# Mutating a nanobody against the repressor YtrA

The target is YtrA, a helix-turn-helix transcriptional repressor from Pirellulaceae. The site considered here includes the end of an early helix, the loop after it, and nearby parts of the chain.

Target sequence: MKIDPKSHTPIFQQIAEQLRSRIRNQAYLPGEMLPSLRSFAVEIGVNPNTIQRAYEMLEREGIVESRRGVGIFVTRDEARLSDRLEQQTLNKLKKIIEKALRSGVSPDRVRALFESSLRNYLSELDA

Starting nanobody: QVQLQESGGGLVQPGGSLRLSCAASGTKVRENNMGWYRQAPGKERELVASINVPKITNYAESVEGRFTISRDNVKNTLYLQMNSLKPEDTAMYYCRDNNKRSWGQGTQVTVSS

Modelled complex:
């Protein structure tokens, strides 16, 4: 895990984002227990309270759940988890779509631009 | 209908190498987040390695530096190159398409001293 203390982003938010990414990429499976506050704090060299803030953020988002006396677990419902993890990307897409429509780009043109951009990205990835 | 078929498992001595293959049909490995998972007897299943569409990889700490995930888009096949094998690597290994939530049947890897 990579933490940049000089970043504009608070350290607990950096931790939360990287955990979100690991859960999205299935490094932690639905229902799996996350590292304890103490062990994780030692691993990455931060205060346990910073880990706790990151875990609380993920819990408010519905990505993890606390079991008192046991630990913090990835949400068990895989379909619901997938939906929650996609919400940040969906919000960014909504903002981009709104900006394009406000600028006078038609809905059909927005669809075409998205399709061509995705096609170009995949083509460049294989080149 | 997604089908994932693993192969390449077997019995190997400590320090040896194996290459696992996962042939996919009904899905494209280059368009999905793909992973190798393993489960030893009496233990929970764990991630070994994953690769996503932009080729960003993740590895379990216990295998980093020894295992390499890759894919062949033409053959539509996911690979796991396993070097410097240890008895702790003994497990059933599964291929998974994480977007389709589809599992292979698994291939056994046994590292015996």
């Amino acid at each position: 895990m990579k933490i940049d203390p000089k970043s504009h982003t608070p350290i607990f938010q950096q931790i939360a984002e990287q955990l979100r990414s690991r859960i999205r990429n299935q490094a932690y499976l639905p229902g799996e227990m996350l590292p304890s506050l103490r062990s994780f704090a030692v691993e990455i060299g931060v205060n346990p309270n910073t880990i706790q803030r990151a875990y609380e953020m993920l819990e408010r988002e519905g990505i993890v759940e606390s079991r008192r006396g046991v630990g913090i677990f990835v949400t068990r419902d895989e379909a619901r988890l997938s939906d929650r993890l996609e919400q940040q990307t969906l919000n960014k897409l909504k903002k981009i779509i709104e900006k394009a429509l406000r600028s006078g780009v038609s809905p059909d043109r927005v669809r075409a631009l998205f399709e061509s951009s995705l096609r170009n990205y995949l083509s460049e990835l294989d080149a | 209908q997604v089908q994932l078929q693993e192969s390449g498992g077997g019995l190997v001595q400590p320090g040896g190498s194996l290459r696992l293959s996962c042939a996919a049909s009904g899905t494209k490995v280059r368009e999905n987040n793909m992973g190798w998972y393993r489960q030893a007897p009496g233990k929970e299943r764990e991630l070994v390695a994953s690769i996503n569409v932009p080729k960003i990889t993740n590895y379990a700490e216990s295998v980093e530096g020894r295992f390499t995930i890759s894919r062949d888009n033409v053959k539509n096949t996911l690979y796991l190159q396993m070097n410097s094998l240890k008895p702790e690597d003994t497990a059933m290994y599964y291929c998974r398409d994480n977007n389709k939530r589809s599992w292979g049947q698994g291939t056994q890897v046994t590292v015996s001293s």

Numbering is sequential along each chain and follows no antibody scheme. All structures and effects on binding are computed rather than measured, each outcome being a judgment of a predicted interface. The starting design, which has no reliably predicted pose, is the first running best.

1. N to F at position 58, in CDR2, is expected to raise affinity for the target. The binder now takes a defined pose, with F58 against target R22, N25 and A27. The ring probably supplies a broad nonpolar surface that asparagine lacks. F58 is carried forward.

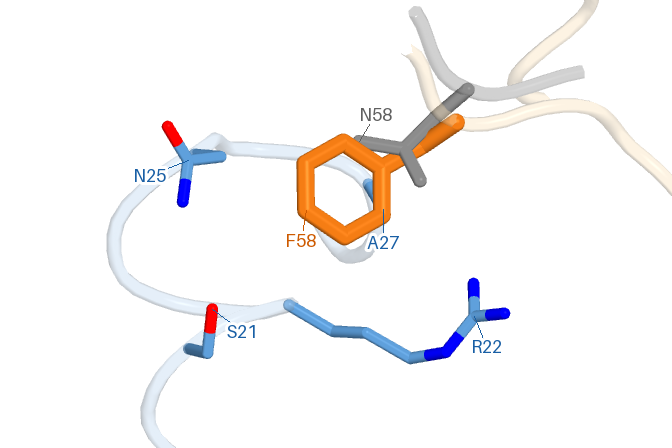
N to F at position 58, with the old side chain gray, the new one orange, and target S21, R22, N25 and A27 blue. The close-ups each come from a single predicted structure, whose polar contacts are dashed; the description keeps to bonds found in a majority of the models.

2. With F to Y at position 58, the binder is predicted to bind about as before. Tyrosine keeps the ring's contacts and adds a hydrogen bond to target S21, which may only repay the cost of taking the hydroxyl out of water. F58 stays.

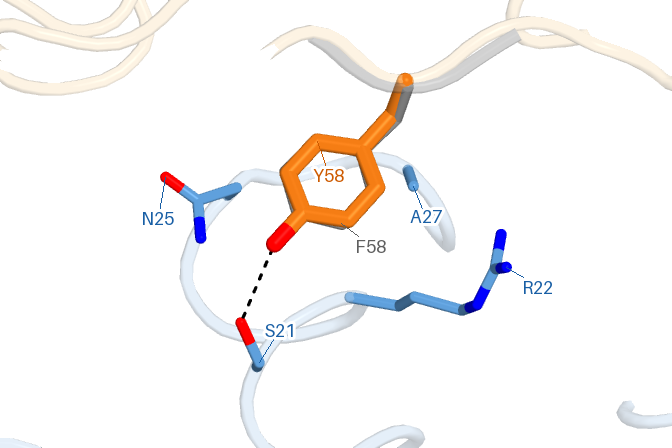
F to Y at position 58, with target S21, R22, N25 and A27.

3. Modeling suggests that N to V at position 98 and R to E at position 101, both in CDR3, cost much affinity. Previously N98 lay against target Q26, and R101 hydrogen-bonded to the backbone of target E78; now no dependable pose emerges. Losing an amide or placing an acid near target E78 could be responsible. Neither mutation is kept.

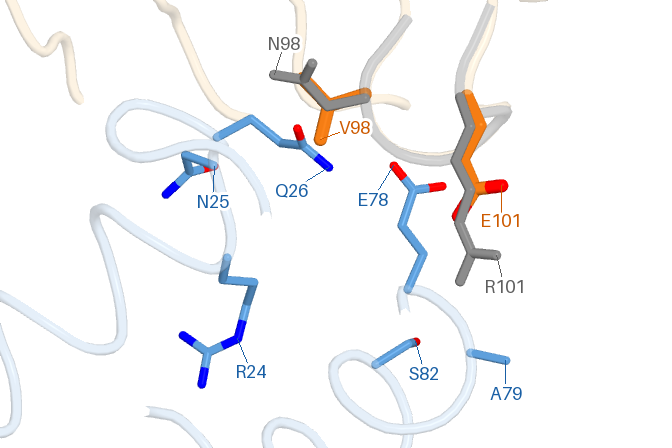
N to V at position 98 and R to E at position 101, with target N25, Q26, E78 and neighbors.

4. After S to N at position 50, in CDR2, and N to Q at position 98, the modeled interface is plausibly far more stable. Where S50 only grazed target N25, N50 hydrogen-bonds to its side chain and backbone. Q98 still rests on target Q26, now bonds to it through its own backbone, and reaches the backbone of target N25. Elsewhere, binder E61 gains a hydrogen bond to target M1 and a salt bridge to target R22, while binder N52 and R96 lose links to target N25 and E78, respectively. Longer reach probably helps, though neither mutation is isolated. Both are carried forward.

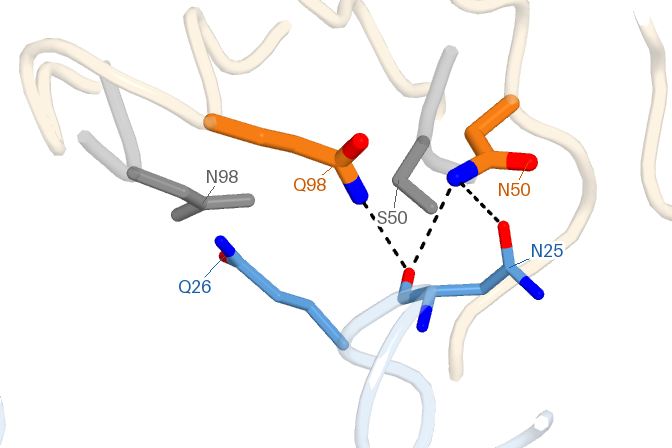
S to N at position 50 and N to Q at position 98, with target N25 and Q26.

5. The variant with R to H at position 30, V to Y at position 53 and Q to K at position 98 is predicted to bind far less tightly than the running best. In CDR1, H30 loses arginine's salt bridge to target D126. In CDR2, Y53 presses on target L122 and L125, which valine only brushed. K98 bonds to the backbone of target Q26 and A27 instead of N25. The pose shifts and binder N50 loses its bonds to target N25, so the new contacts apparently replace more useful ones. All three are discarded.

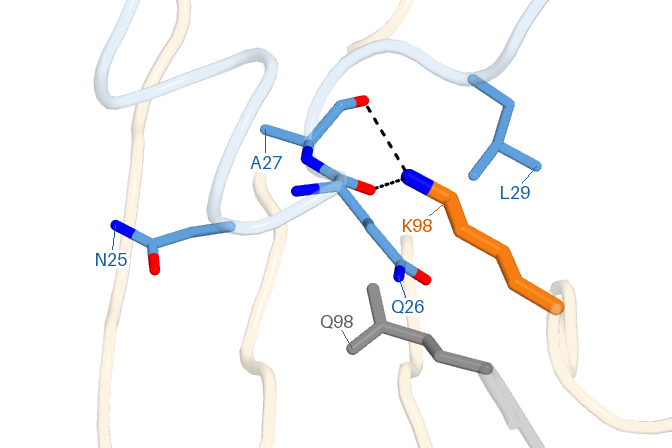
Q to K at position 98, with target N25, Q26, A27 and L29.

6. With N to S at position 50, K to R at position 55 and Q to N at position 98, predicted binding deteriorates sharply. In CDR2, R55 skims target L125 just as lysine did. The two reversions remove the hydrogen bonds to target N25 and Q26 gained in step 4, which probably explains the loss. The running best stands.

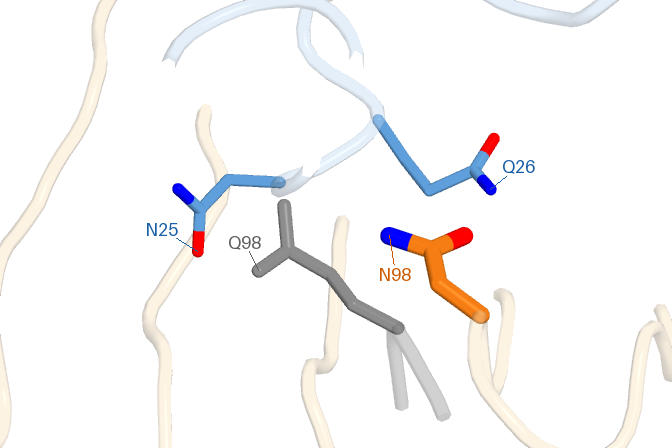
Q to N at position 98, with target N25 and Q26.

7. P to A at position 54, in CDR2, is expected to leave affinity about intact. Proline lightly touches target Y121 and L125, and alanine only the latter. Binder K55 gains a bond to the backbone of target L125, without evident benefit. The mutation is not adopted.

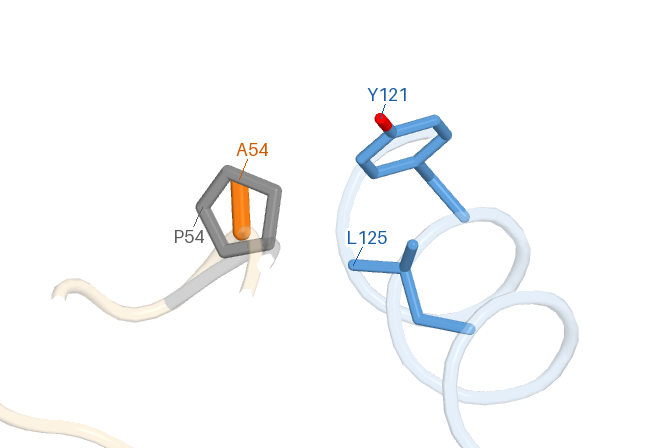
P to A at position 54, with target Y121 and L125.

8. Given N to G at position 50, F to I at position 58 and R to L at position 96, the binder is predicted to bind much less readily. The mutations remove the amide bonded to target N25, the ring against target R22 and N25, and a CDR3 hydrogen bond to target Q26. No reliable pose remains, and the three effects cannot be separated. None is kept.

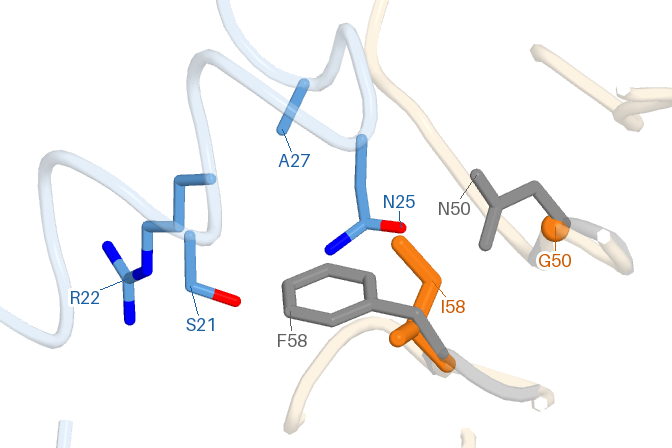
N to G at position 50 and F to I at position 58, laid onto the earlier pose, with target S21, R22, N25 and A27.

9. Modeling suggests that, upon K to Y at position 55 and R to K at position 101, the binder retains about the same affinity. Y55 meets target L125 as lightly as lysine did, and K101 preserves the packing and salt bridge with target E78. The running best is unchanged.

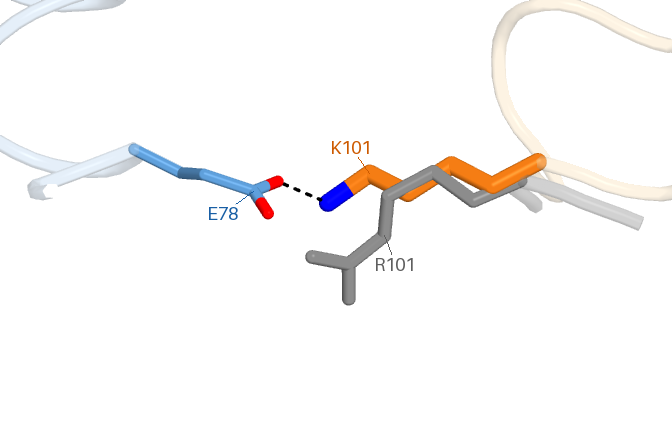
R to K at position 101, with target E78.

10. After R to K at position 101 alone, the modeled interface is plausibly as stable as before. Either positive side chain pairs with target E78. Binder E61 loses its salt bridge to target R22 at no apparent cost. R101 stays.

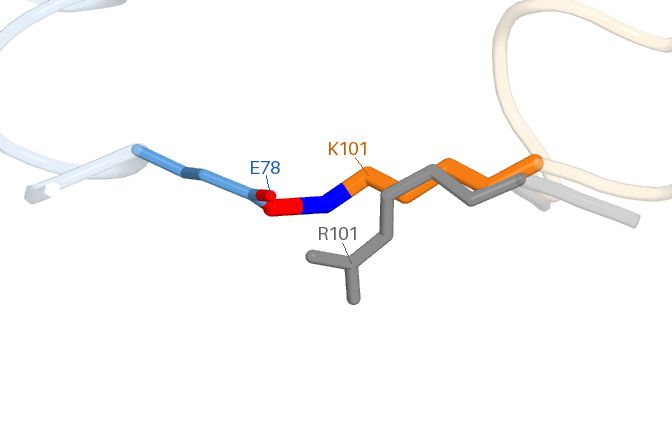
R to K at position 101, beside target E78.

11. The variant with V to F at position 29, P to A at position 54 and K to Y at position 55 is predicted to bind more tightly than the running best. Y55 now lies against target L125 and hydrogen-bonds to target D126, while A54 stays marginal. Position 29, in CDR1, makes no lasting contact before or after. Since A54 and Y55 brought no gain in steps 7 and 9, removing proline may let the tyrosine settle, although F29 could also help indirectly. All three are carried forward.

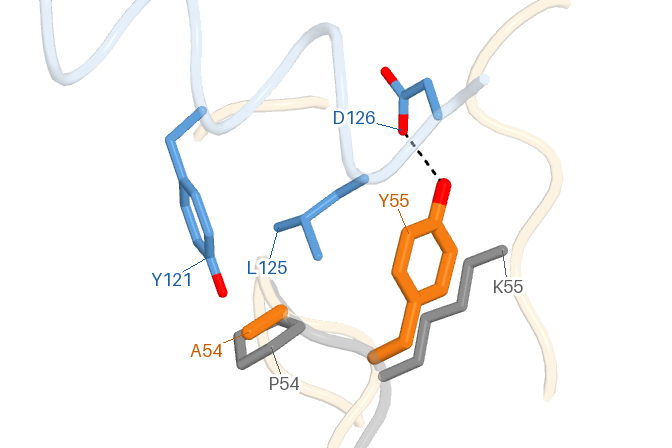
P to A at position 54 and K to Y at position 55, with target Y121, L125 and D126.

12. With N to D at position 50, predicted binding falls far below the running best. N50 hydrogen-bonds to target N25, whereas the variant has no clear pose. Aspartate is similar in size but charged and unable to donate a side-chain hydrogen bond, suggesting that the neutral amide matters. N50 stays.

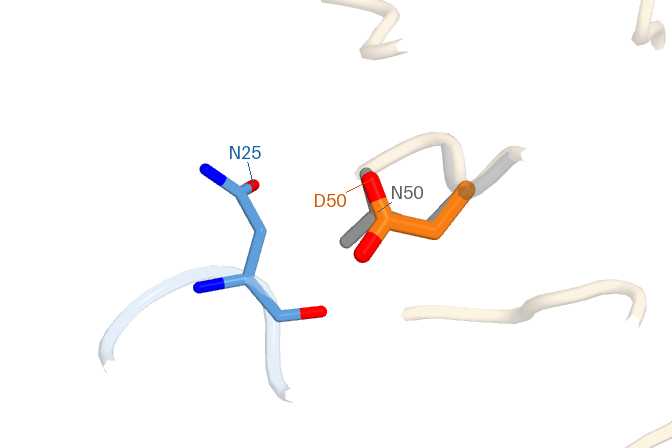
N to D at position 50, laid onto the earlier pose, with target N25.

13. K to T at position 28, N to S at position 32 and R to K at position 101 are expected to leave affinity roughly intact. The two CDR1 positions make no persistent target contact in either form, and K101 keeps the salt bridge to target E78. None is adopted.

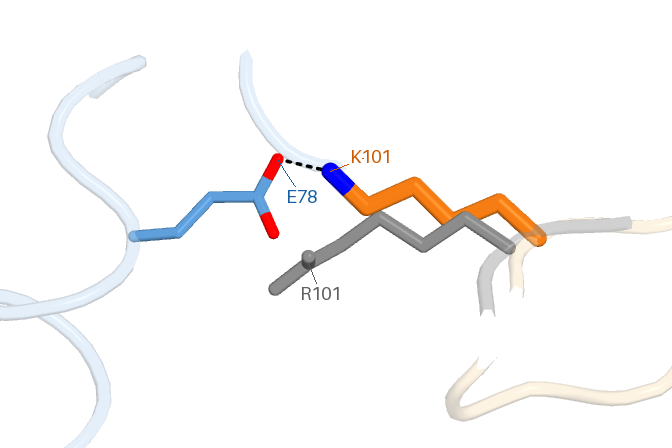
R to K at position 101, with target E78.

14. With V to K at position 53, the binder is predicted to bind far less readily. Valine only brushes target L122 and L125, yet lysine leaves no dependable pose. Such light contacts hardly explain the loss, though a charge may be unwelcome near these leucines. V53 stays.

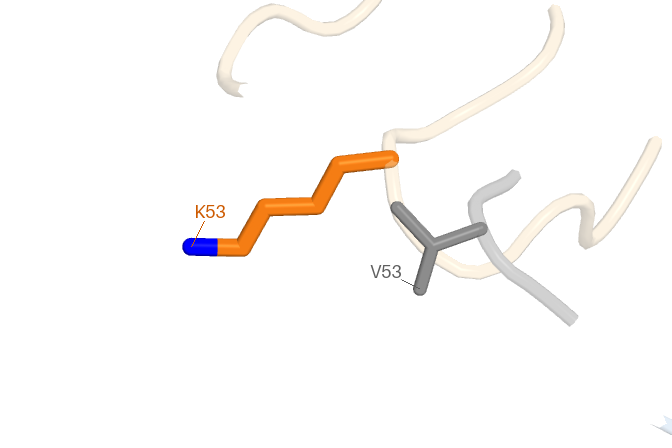
V to K at position 53, with no target residue near enough to draw.

15. Modeling suggests that the binder roughly retains its affinity upon N to T at position 52 and I to T at position 56. Neither CDR2 position holds a steady target contact before or after, which may explain the tolerance. The running best stands.

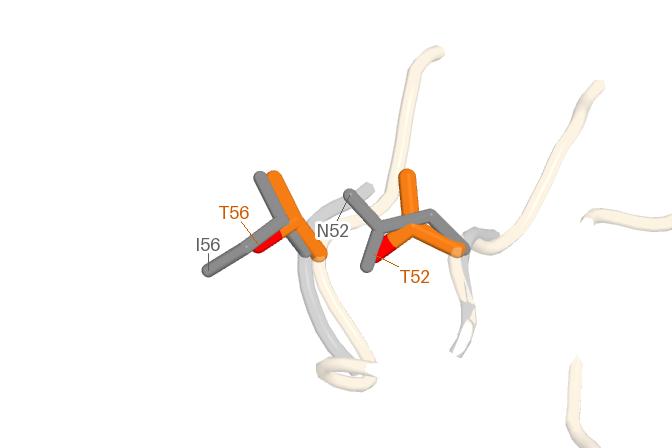
N to T at position 52 and I to T at position 56, with no target residue near enough to draw.

16. After K to T at position 28 and R to K at position 101, the modeled interface is plausibly about as stable. Position 28 still lacks a lasting contact, and K101 pairs with target E78. Binder R45 loses its salt bridge to target E32 without evident penalty. Neither mutation is kept.

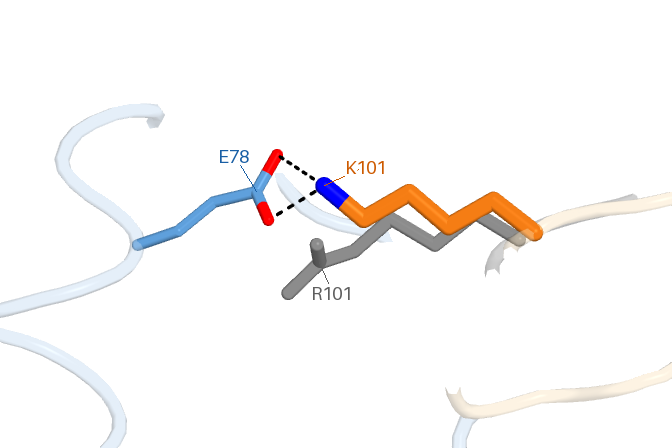
R to K at position 101, next to target E78.

17. The variant with R to N at position 30 and N to D at position 50 is predicted to bind far less tightly than the running best. R30 had bonded to the backbone of target L122 and paired with target D126, while N50 held target N25; now the pose is unresolved. D50 alone does comparable harm in step 12, so the cost of N30 is unknown. Both are discarded.

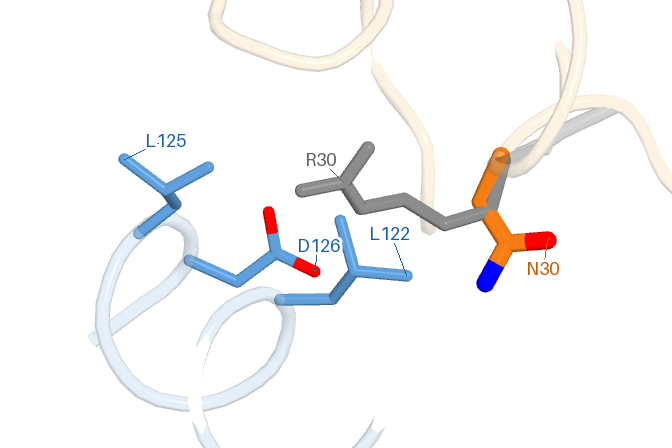
R to N at position 30, laid onto the earlier pose, with target L122, L125 and D126.

18. With R to S at position 101, predicted binding persists about unchanged. Serine scarcely reaches target E78, so arginine's salt bridge and packing there appear dispensable. The running best keeps R101.

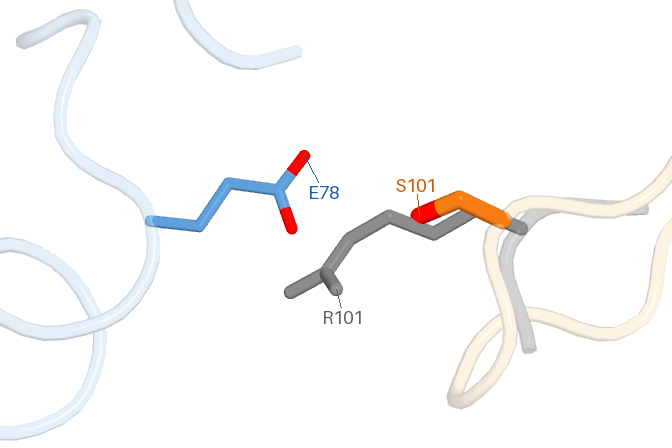
R to S at position 101, with target E78.

19. A to R at position 54 is expected to lower affinity greatly. Alanine just touches target L125, and with arginine no reliable pose is found. Because proline and alanine both fit, bulk or charge is a plausible cause. A54 stays.

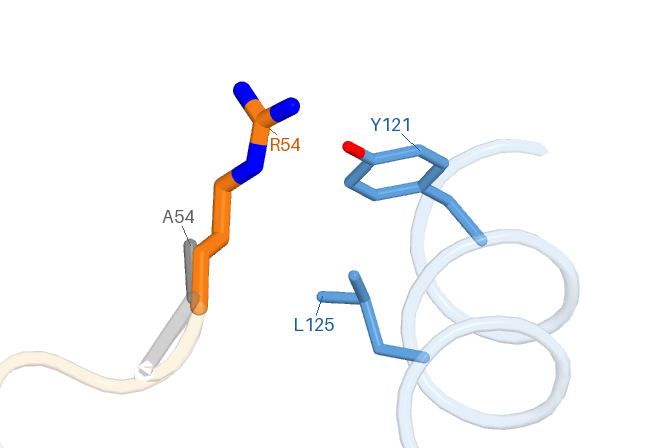
A to R at position 54, laid onto the earlier pose, with target Y121 and L125.

The overall best is the design from step 11, carrying F29, N50, A54, Y55, F58 and Q98. It has a confidently modeled interface and is predicted to bind far better than the start.

Final sequence: QVQLQESGGGLVQPGGSLRLSCAASGTKFRENNMGWYRQAPGKERELVANINVAYITFYAESVEGRFTISRDNVKNTLYLQMNSLKPEDTAMYYCRDQNKRSWGQGTQVTVSS

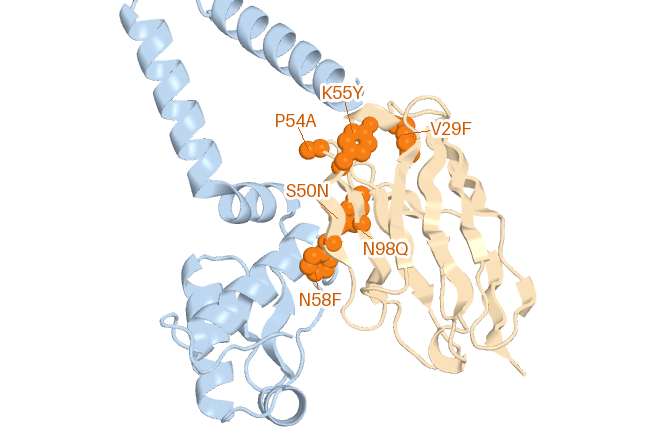
The final complex, with the target pale blue, the binder pale orange, and side chains that differ from the start as orange spheres.

The predictions favor a binder that grips target N25 and Q26 with neutral amides, N50 and Q98, supported by hydrogen bonds from binder Y37 and R96 and packing from binder L47. They favor an aromatic ring, F or Y, at position 58 against target R22 and N25. Along the target's last helix, the preferred arrangement has binder R30 paired with target D126, and binder Y55, introduced together with F29 and A54, lying on target L125. Binder positions 28, 32, 52, 56 and 101 tolerate the substitutions tried. The predictions argue against an acid at position 50, shortening positions 50 and 98 together, and long positive side chains at positions 53 or 54.